The target is an addiction module antitoxin from Pseudomonadota: MSIKWTKTALASVDDIAGFIAKDNPTRATSFVLELQAAVTKLQAHPGMGRAGRVPGTRELVLHKNYIAIYRVRGDDVEILRLHHAARNL

The starting binder is a nanobody: QVQLQESGGGLVQAGGSLRLSCAASGFDGIPLEMGWYRQAPGKEREFVAAIWLGGRTNYADSVKGRFTISRDNAKNTVYLQMNSLKPEDTAVYYCAAIGALGNIPGLYWGQGTQVTVSS

Predicted structure:
Amino acid sequence: MSIKWTKTALASVDDIAGFIAKDNPTRATSFVLELQAAVTKLQAHPGMGRAGRVPGTRELVLHKNYIAIYRVRGDDVEILRLHHAARNL
Amino acid sequence: QVQLQESGGGLVQAGGSLRLSCAASGFDGIPLEMGWYRQAPGKEREFVAAIWLGGRTNYADSVKGRFTISRDNAKNTVYLQMNSLKPEDTAVYYCAAIGALGNIPGLYWGQGTQVTVSS
């Protein structure tokens, strides 16, 4: 399976990194690397997330309070967006 | 093959300026973050500056107001303008980048360029 990041998903990562980097730039870098590593698990295990709220989507908890919304489409896992679970559902 | 190639280092007197460049190649897209770290002899590598794909910049407190990071996405190149240099800025400067978000995540490093600031 290949991982494909949509433009919306990339903007999500940039927003998350920006929020953290205001107080801790090195943590923003390390956190983005943690999010990448968590998403990469979907290459081998595309079904490990839960069924999403929108039919045809799935949700993977990447880190405490952070989730990826994704779908499986052919040989691709498409990452649709990321968000903070408690703030923006 | 991912490569980060630094240039622009050298010897400069205190109060002088240098501009570092880092050209990125072999990424499967535009790096999400590019930045600079430095390591003086006997010290741990430390963060200097970063620029994100959306243009947001961050700096270590020790360089704020003196250093400016910028990027040219068309050339996949990041720059560090270093003004008002101090002997304490003497270090090997490393370019770093978070690779394009895809199947091969990770933080990539250049080989480093020496900056020496004399009294």

The site is mostly helical, running from target L10 to Q43, with target I3 and W5 on a neighbouring strand. Numbering is sequential along each chain and follows no antibody scheme. Residues belong to the binder unless marked as the target's. However plausible, all structures and binding effects here are computed, not measured. Each design modifies the current lead, initially the starting nanobody.

Q: In CDR3, A100 grazes target Q36, I104 has no steady contact, and N103 hydrogen-bonds to target Q43 and the backbone of target I3. What does A100->L/N103->G/I104->F do?

A: Predicted affinity decreases sharply, and no reliable binding pose emerges. Losing the asparagine's bonds or adding bulk nearby could be responsible, but the swaps cannot be separated.

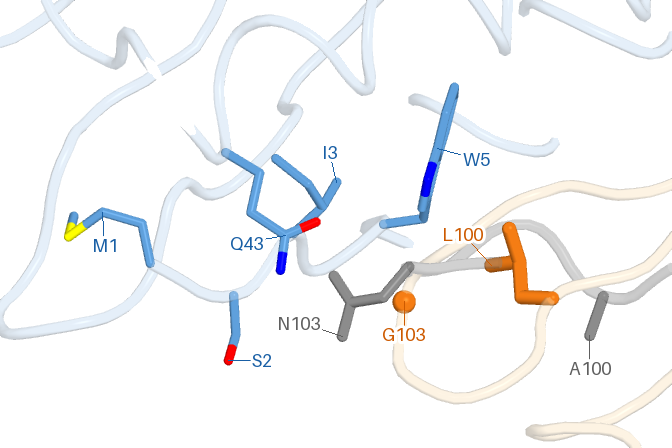
N103->G and A100->L are shown near target S2, I3, W5 and Q43, with old side chains gray, new ones orange and target residues blue. Only one of the repeated predictions is pictured each time, with dashes for its possible hydrogen bonds; the text goes by what most predictions agree on, which may be fewer bonds.

Q: P105 in CDR3 rests against target Q36 and T40. How does P105->I fare?

A: It ranks lower. Isoleucine contacts target W5 and Q36, and its backbone hydrogen-bonds to the latter. The pose shifts, gaining backbone bonds to target D14 but losing the E33 bond to target T29 and some nearby packing. Those losses may outweigh the gains.

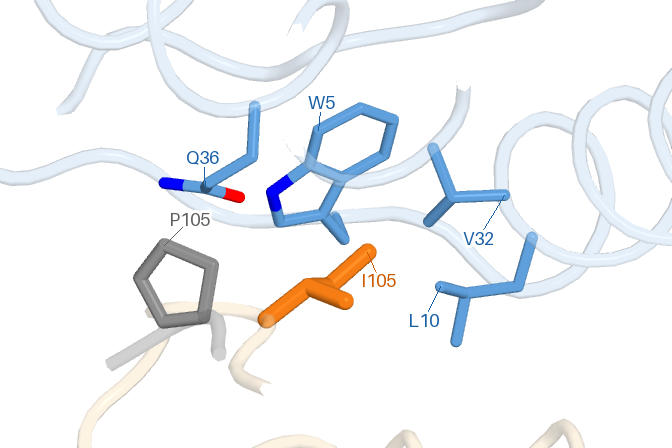
P105->I is shown with target W5, L10, V32 and Q36, the old binder overlaid on the new pose.

Q: R56 in CDR2 lies against target G18. What follows from R56->K?

A: The swap is predicted to be very damaging, leaving no convincing pose. Both residues are positive, so arginine's reach or flat guanidinium group may matter for covering the helix at a glycine.

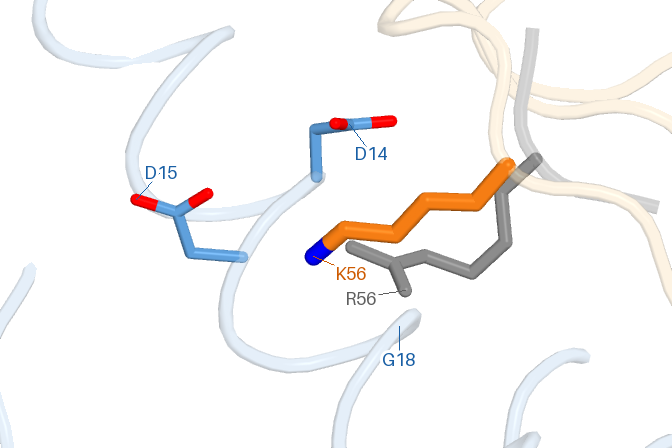
R56->K is shown with target D14, D15 and G18.

Q: L101 in CDR3 touches target W5, L10 and Q36. What is the effect of L101->Y?

A: It is expected to hurt badly. The complex cannot be modelled with confidence, perhaps because a longer, rigid ring with a polar tip fits poorly where leucine sat.

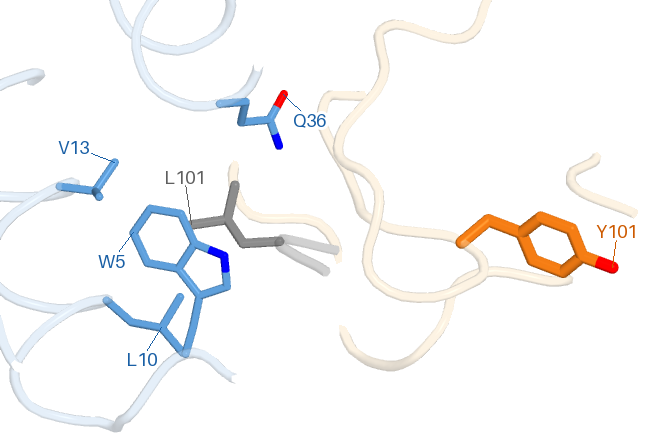
L101->Y is shown with target W5, L10, V13 and Q36, the variant overlaid on the earlier pose.

Q: G29 in CDR1 has no steady contact, N103 bonds to target I3 and Q43, and P105 touches target Q36 and T40. What about G29->F/N103->G/P105->I?

A: Predicted affinity increases, and this becomes the current lead. In a shifted pose, I105 meets target W5, V32 and Q36, with a backbone bond to the last. G103 only brushes the target, and F29 makes no steady contact. I30 and L32 reach target L10, while E33 loses its bond to target T29. Since P105->I alone ranked lower, context matters: glycine may let the loop accommodate isoleucine, though its contribution is not isolated.

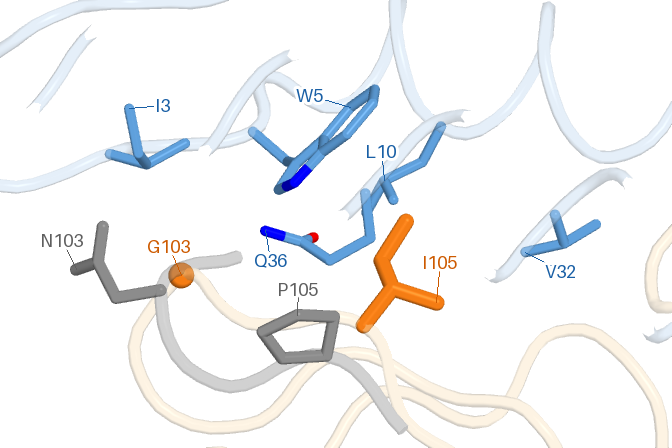
P105->I and N103->G are shown with target I3, W5, L10, V32 and Q36, the old binder overlaid on the new pose.

Q: W52 in CDR2 spans target D14, A17, G18, A21, A28 and V32. G103 skims target I3, W5 and Q36, and G106 skims target L33. How does W52->F/G103->W/G106->L compare?

A: It ranks far lower, with no dependable pose. A smaller ring may underfill the broad patch between the helices, and replacing the glycines may crowd CDR3. Any of these swaps could be responsible.

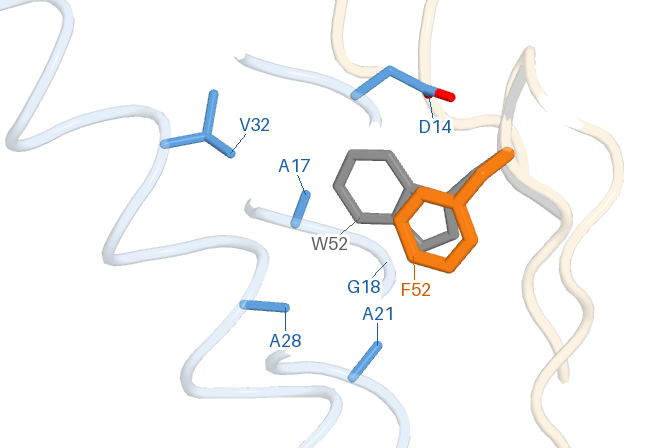
W52->F is shown with target D14, A17, G18, A21, A28 and V32.

Q: In the current lead, L101 no longer touches the target steadily. What does L101->R do?

A: It is predicted to be beneficial and is carried forward. Arginine makes no steady contact either. F29 replaces I30 against target L10, and W52 leaves target D14. These contacts do not clearly explain the gain.

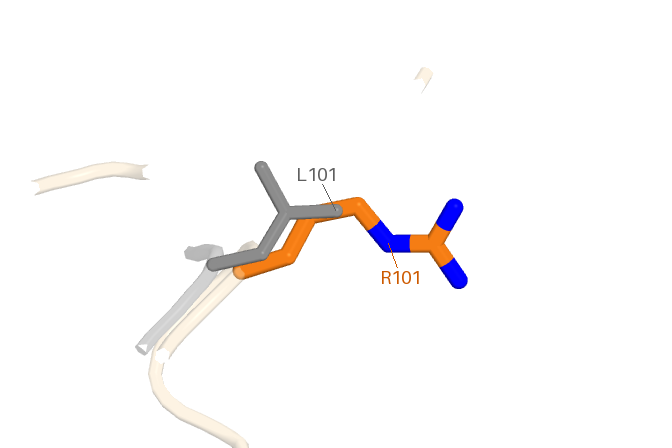
L101->R is shown with no target residue close enough to draw.

Q: G103 now hydrogen-bonds through its backbone to target W5. What happens with G103->Y?

A: Predicted affinity decreases greatly. Tyrosine leans on target K4 and the backbone bond disappears. F29 also loses target L10, although W52 and A100 gain contacts. Glycine may permit a close approach to the strand that a side chain obstructs.

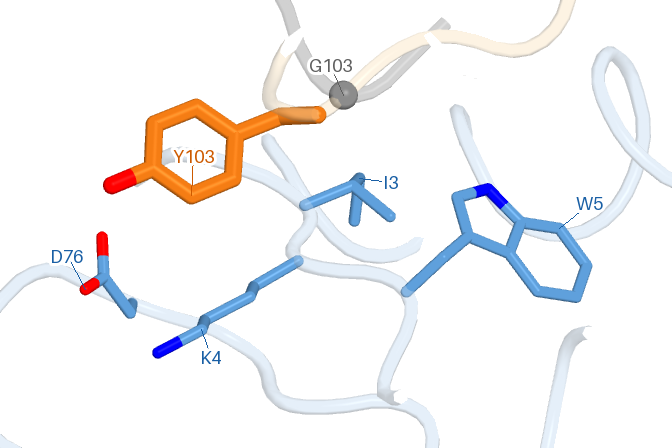
G103->Y is shown with target I3, K4, W5 and D76.

Q: I98 in CDR3 now contacts only target T29. How does I98->L fare?

A: It is predicted to be strongly advantageous, making this the current lead. Leucine reaches target T29, V32 and L33. E33 regains its bond to target T29, and framework Y37 and F47 settle against target T26. Moving the side chain's branch away from the backbone probably lets this whole face sit better on the helix.

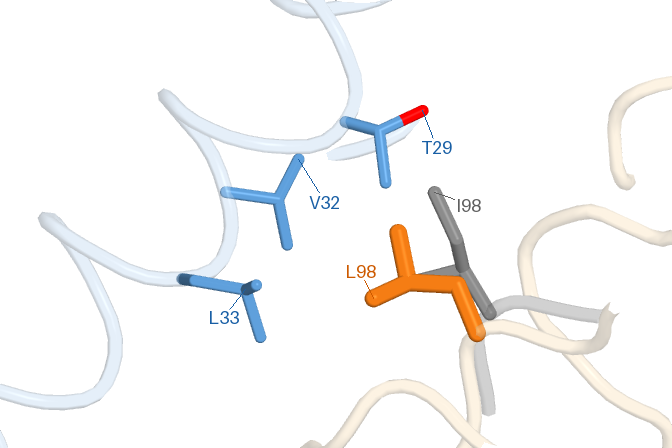
I98->L is shown with target T29, V32 and L33.

Q: In CDR2, the G54 backbone bonds to target D14, while N58 bonds to the backbone of target A21 and touches target P25. G106 grazes target L33. What comes of G54->L/N58->Y/G106->S?

A: The combination is predicted to be neutral, so the current lead stays. L54 keeps the backbone bond and touches target A11 and D14. Y58 trades its bond for contact with target K22, and S106 remains marginal. Gains and losses elsewhere appear to balance.

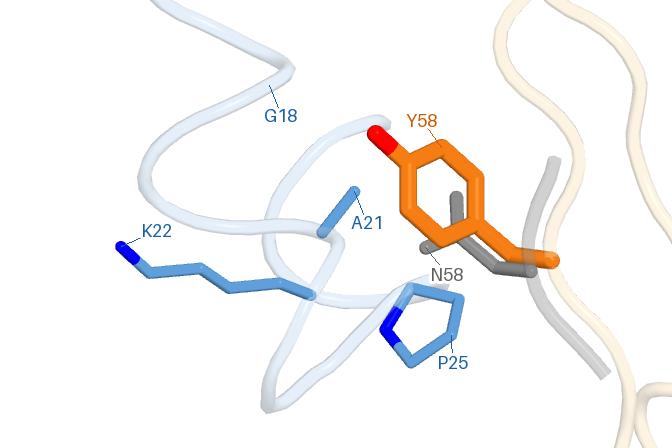
N58->Y is shown with target G18, A21, K22 and P25.

Q: With N58 still against target A21 and P25, what does N58->Y do alone?

A: Predicted affinity barely changes, and the swap is not kept. Tyrosine covers target A21, K22 and P25, and W52 gains target T29. Extra packing may offset the lost hydrogen bond.

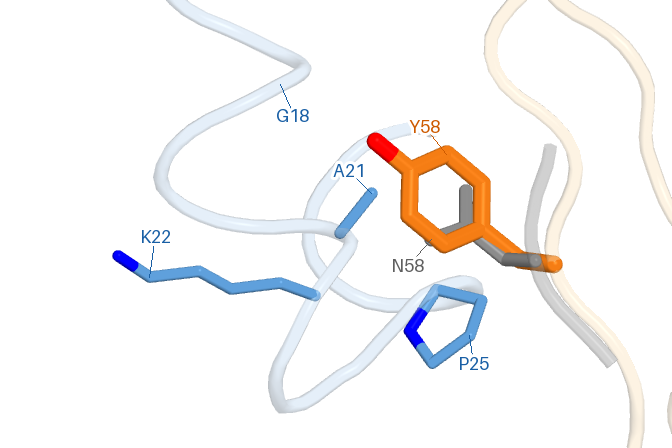
N58->Y is shown beside target G18, A21, K22 and P25.

Q: In CDR1, I30 has no steady contact and E33 bonds to target T29. In CDR3, I104 touches target Q36. How does I30->T/E33->S/I104->L rank?

A: It ranks much lower. T30 reaches target L10 and L104 adds target I3, but S33 has no steady contact. F29 loses target L10, and Y37 and F47 lose target T26. Serine may be too short to replace glutamate, though the other swaps could contribute.

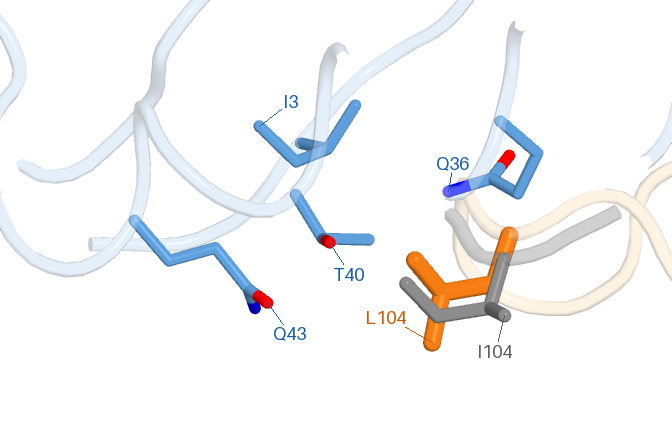
I104->L is shown with target I3, Q36, T40 and Q43.

Q: N58 offers its amide to the backbone of target A21 and rests on target P25. What follows from N58->A?

A: It is predicted to be tolerated, ranking about level, and the current lead is unchanged. Alanine retains target P25, while W52 picks up target A21. The amide's hydrogen bond seems dispensable.

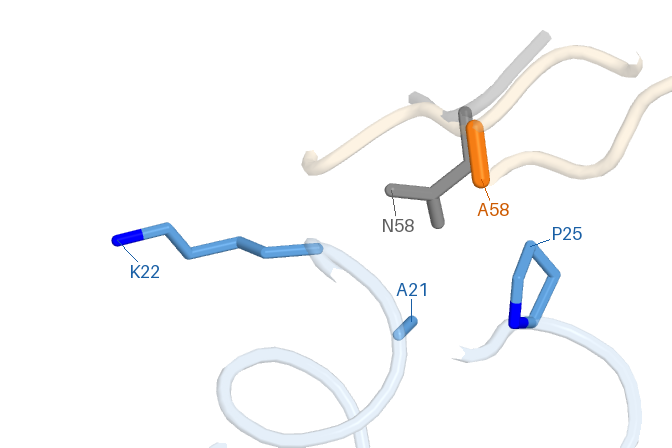
N58->A is shown with target A21, K22 and P25.

Q: G103 has its backbone bond to target W5. What is the effect of G103->N, which restores the starting residue?

A: It is expected to hurt. Asparagine touches target I3 and K4, but neither keeps glycine's bond nor recovers its own original ones. As with tyrosine, a side chain seems to suit this pose poorly.

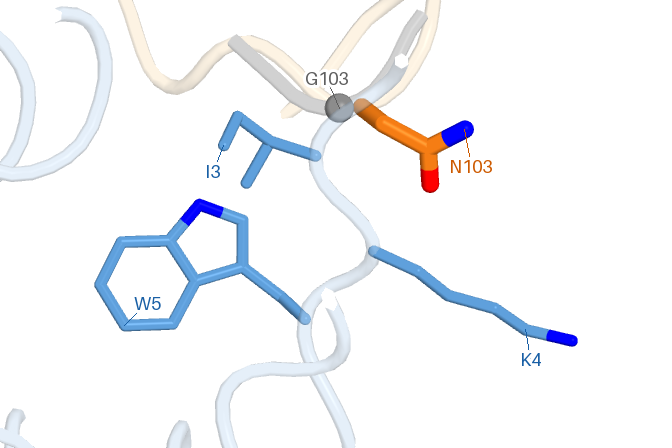
G103->N is shown with target I3, K4 and W5.

Q: E33 bonds to target T29, I104 touches target Q36, and I105 sits among target W5, V32 and Q36. What does E33->S/I104->Y/I105->L do?

A: It is predicted to be highly deleterious. Y104 and L105 preserve the old contacts, and L105 adds target L10. However, S33 loses the bond, the framework leaves target T26, and L53 loses packing against target D14. Both designs containing E33->S lose target T26, which implicates that swap without isolating it.

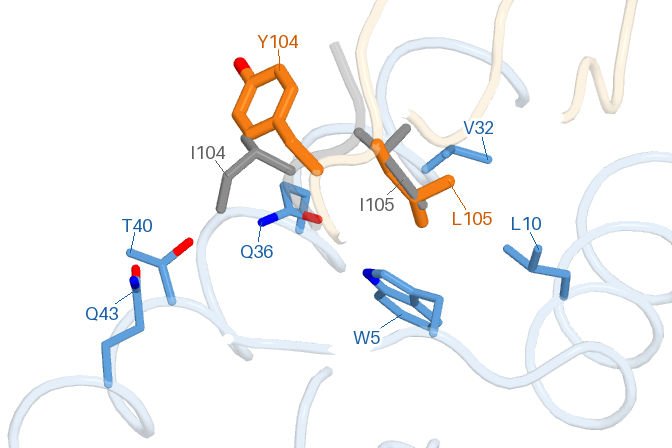
I105->L and I104->Y are shown with target W5, L10, V32, Q36, T40 and Q43.

Q: L98 lies against target T29, V32 and L33. How does L98->R fare?

A: Predicted affinity decreases steeply, and no credible pose remains. This largely nonpolar patch probably cannot accommodate a long, charged side chain.

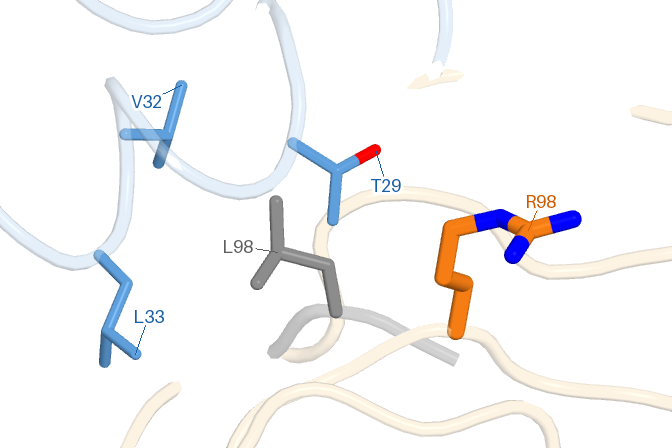
L98->R is shown with target T29, V32 and L33.

The best design overall carries G29->F/I98->L/L101->R/N103->G/P105->I and ranks far above the start, with a confidently predicted interface: QVQLQESGGGLVQAGGSLRLSCAASGFDFIPLEMGWYRQAPGKEREFVAAIWLGGRTNYADSVKGRFTISRDNAKNTVYLQMNSLKPEDTAVYYCAALGARGGIIGLYWGQGTQVTVSS

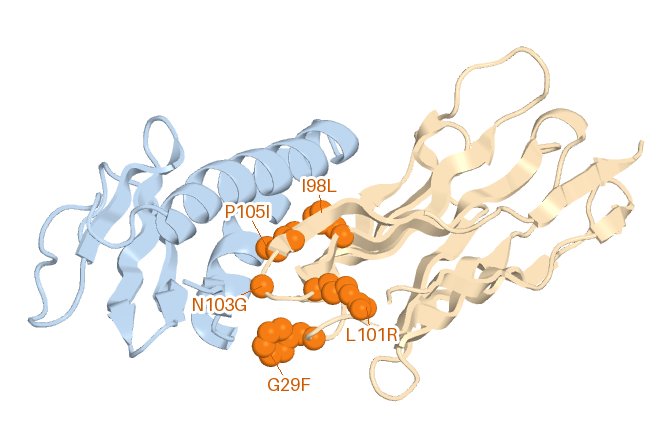
The final complex is shown with the target pale blue, the binder pale orange and side chains that differ from the start as orange spheres.

The predictions favor a closely fitted nonpolar surface over the target's helices. Leucine at 98, the clearest single gain, covers target T29, V32 and L33. W52 covers target A17, A28 and V32, F29 and L32 meet target L10, and framework Y37 and F47 meet target T26. Isoleucine at 105 fits against target W5, V32 and Q36, but is favored only in combination.

Around this core, the predictions favor glycine at 103 for its backbone bond to target W5, arginine at 56 and, less certainly, glutamate at 33 for target T29. The backbones of L53 and G54 hold target D14. Arginine is preferred to leucine at 101 for unclear reasons, while position 58 accepts small or aromatic residues. The swaps to avoid are arginine at 98, lysine at 56, added side chains at 103 and, at least in the starting pose, tyrosine at 101.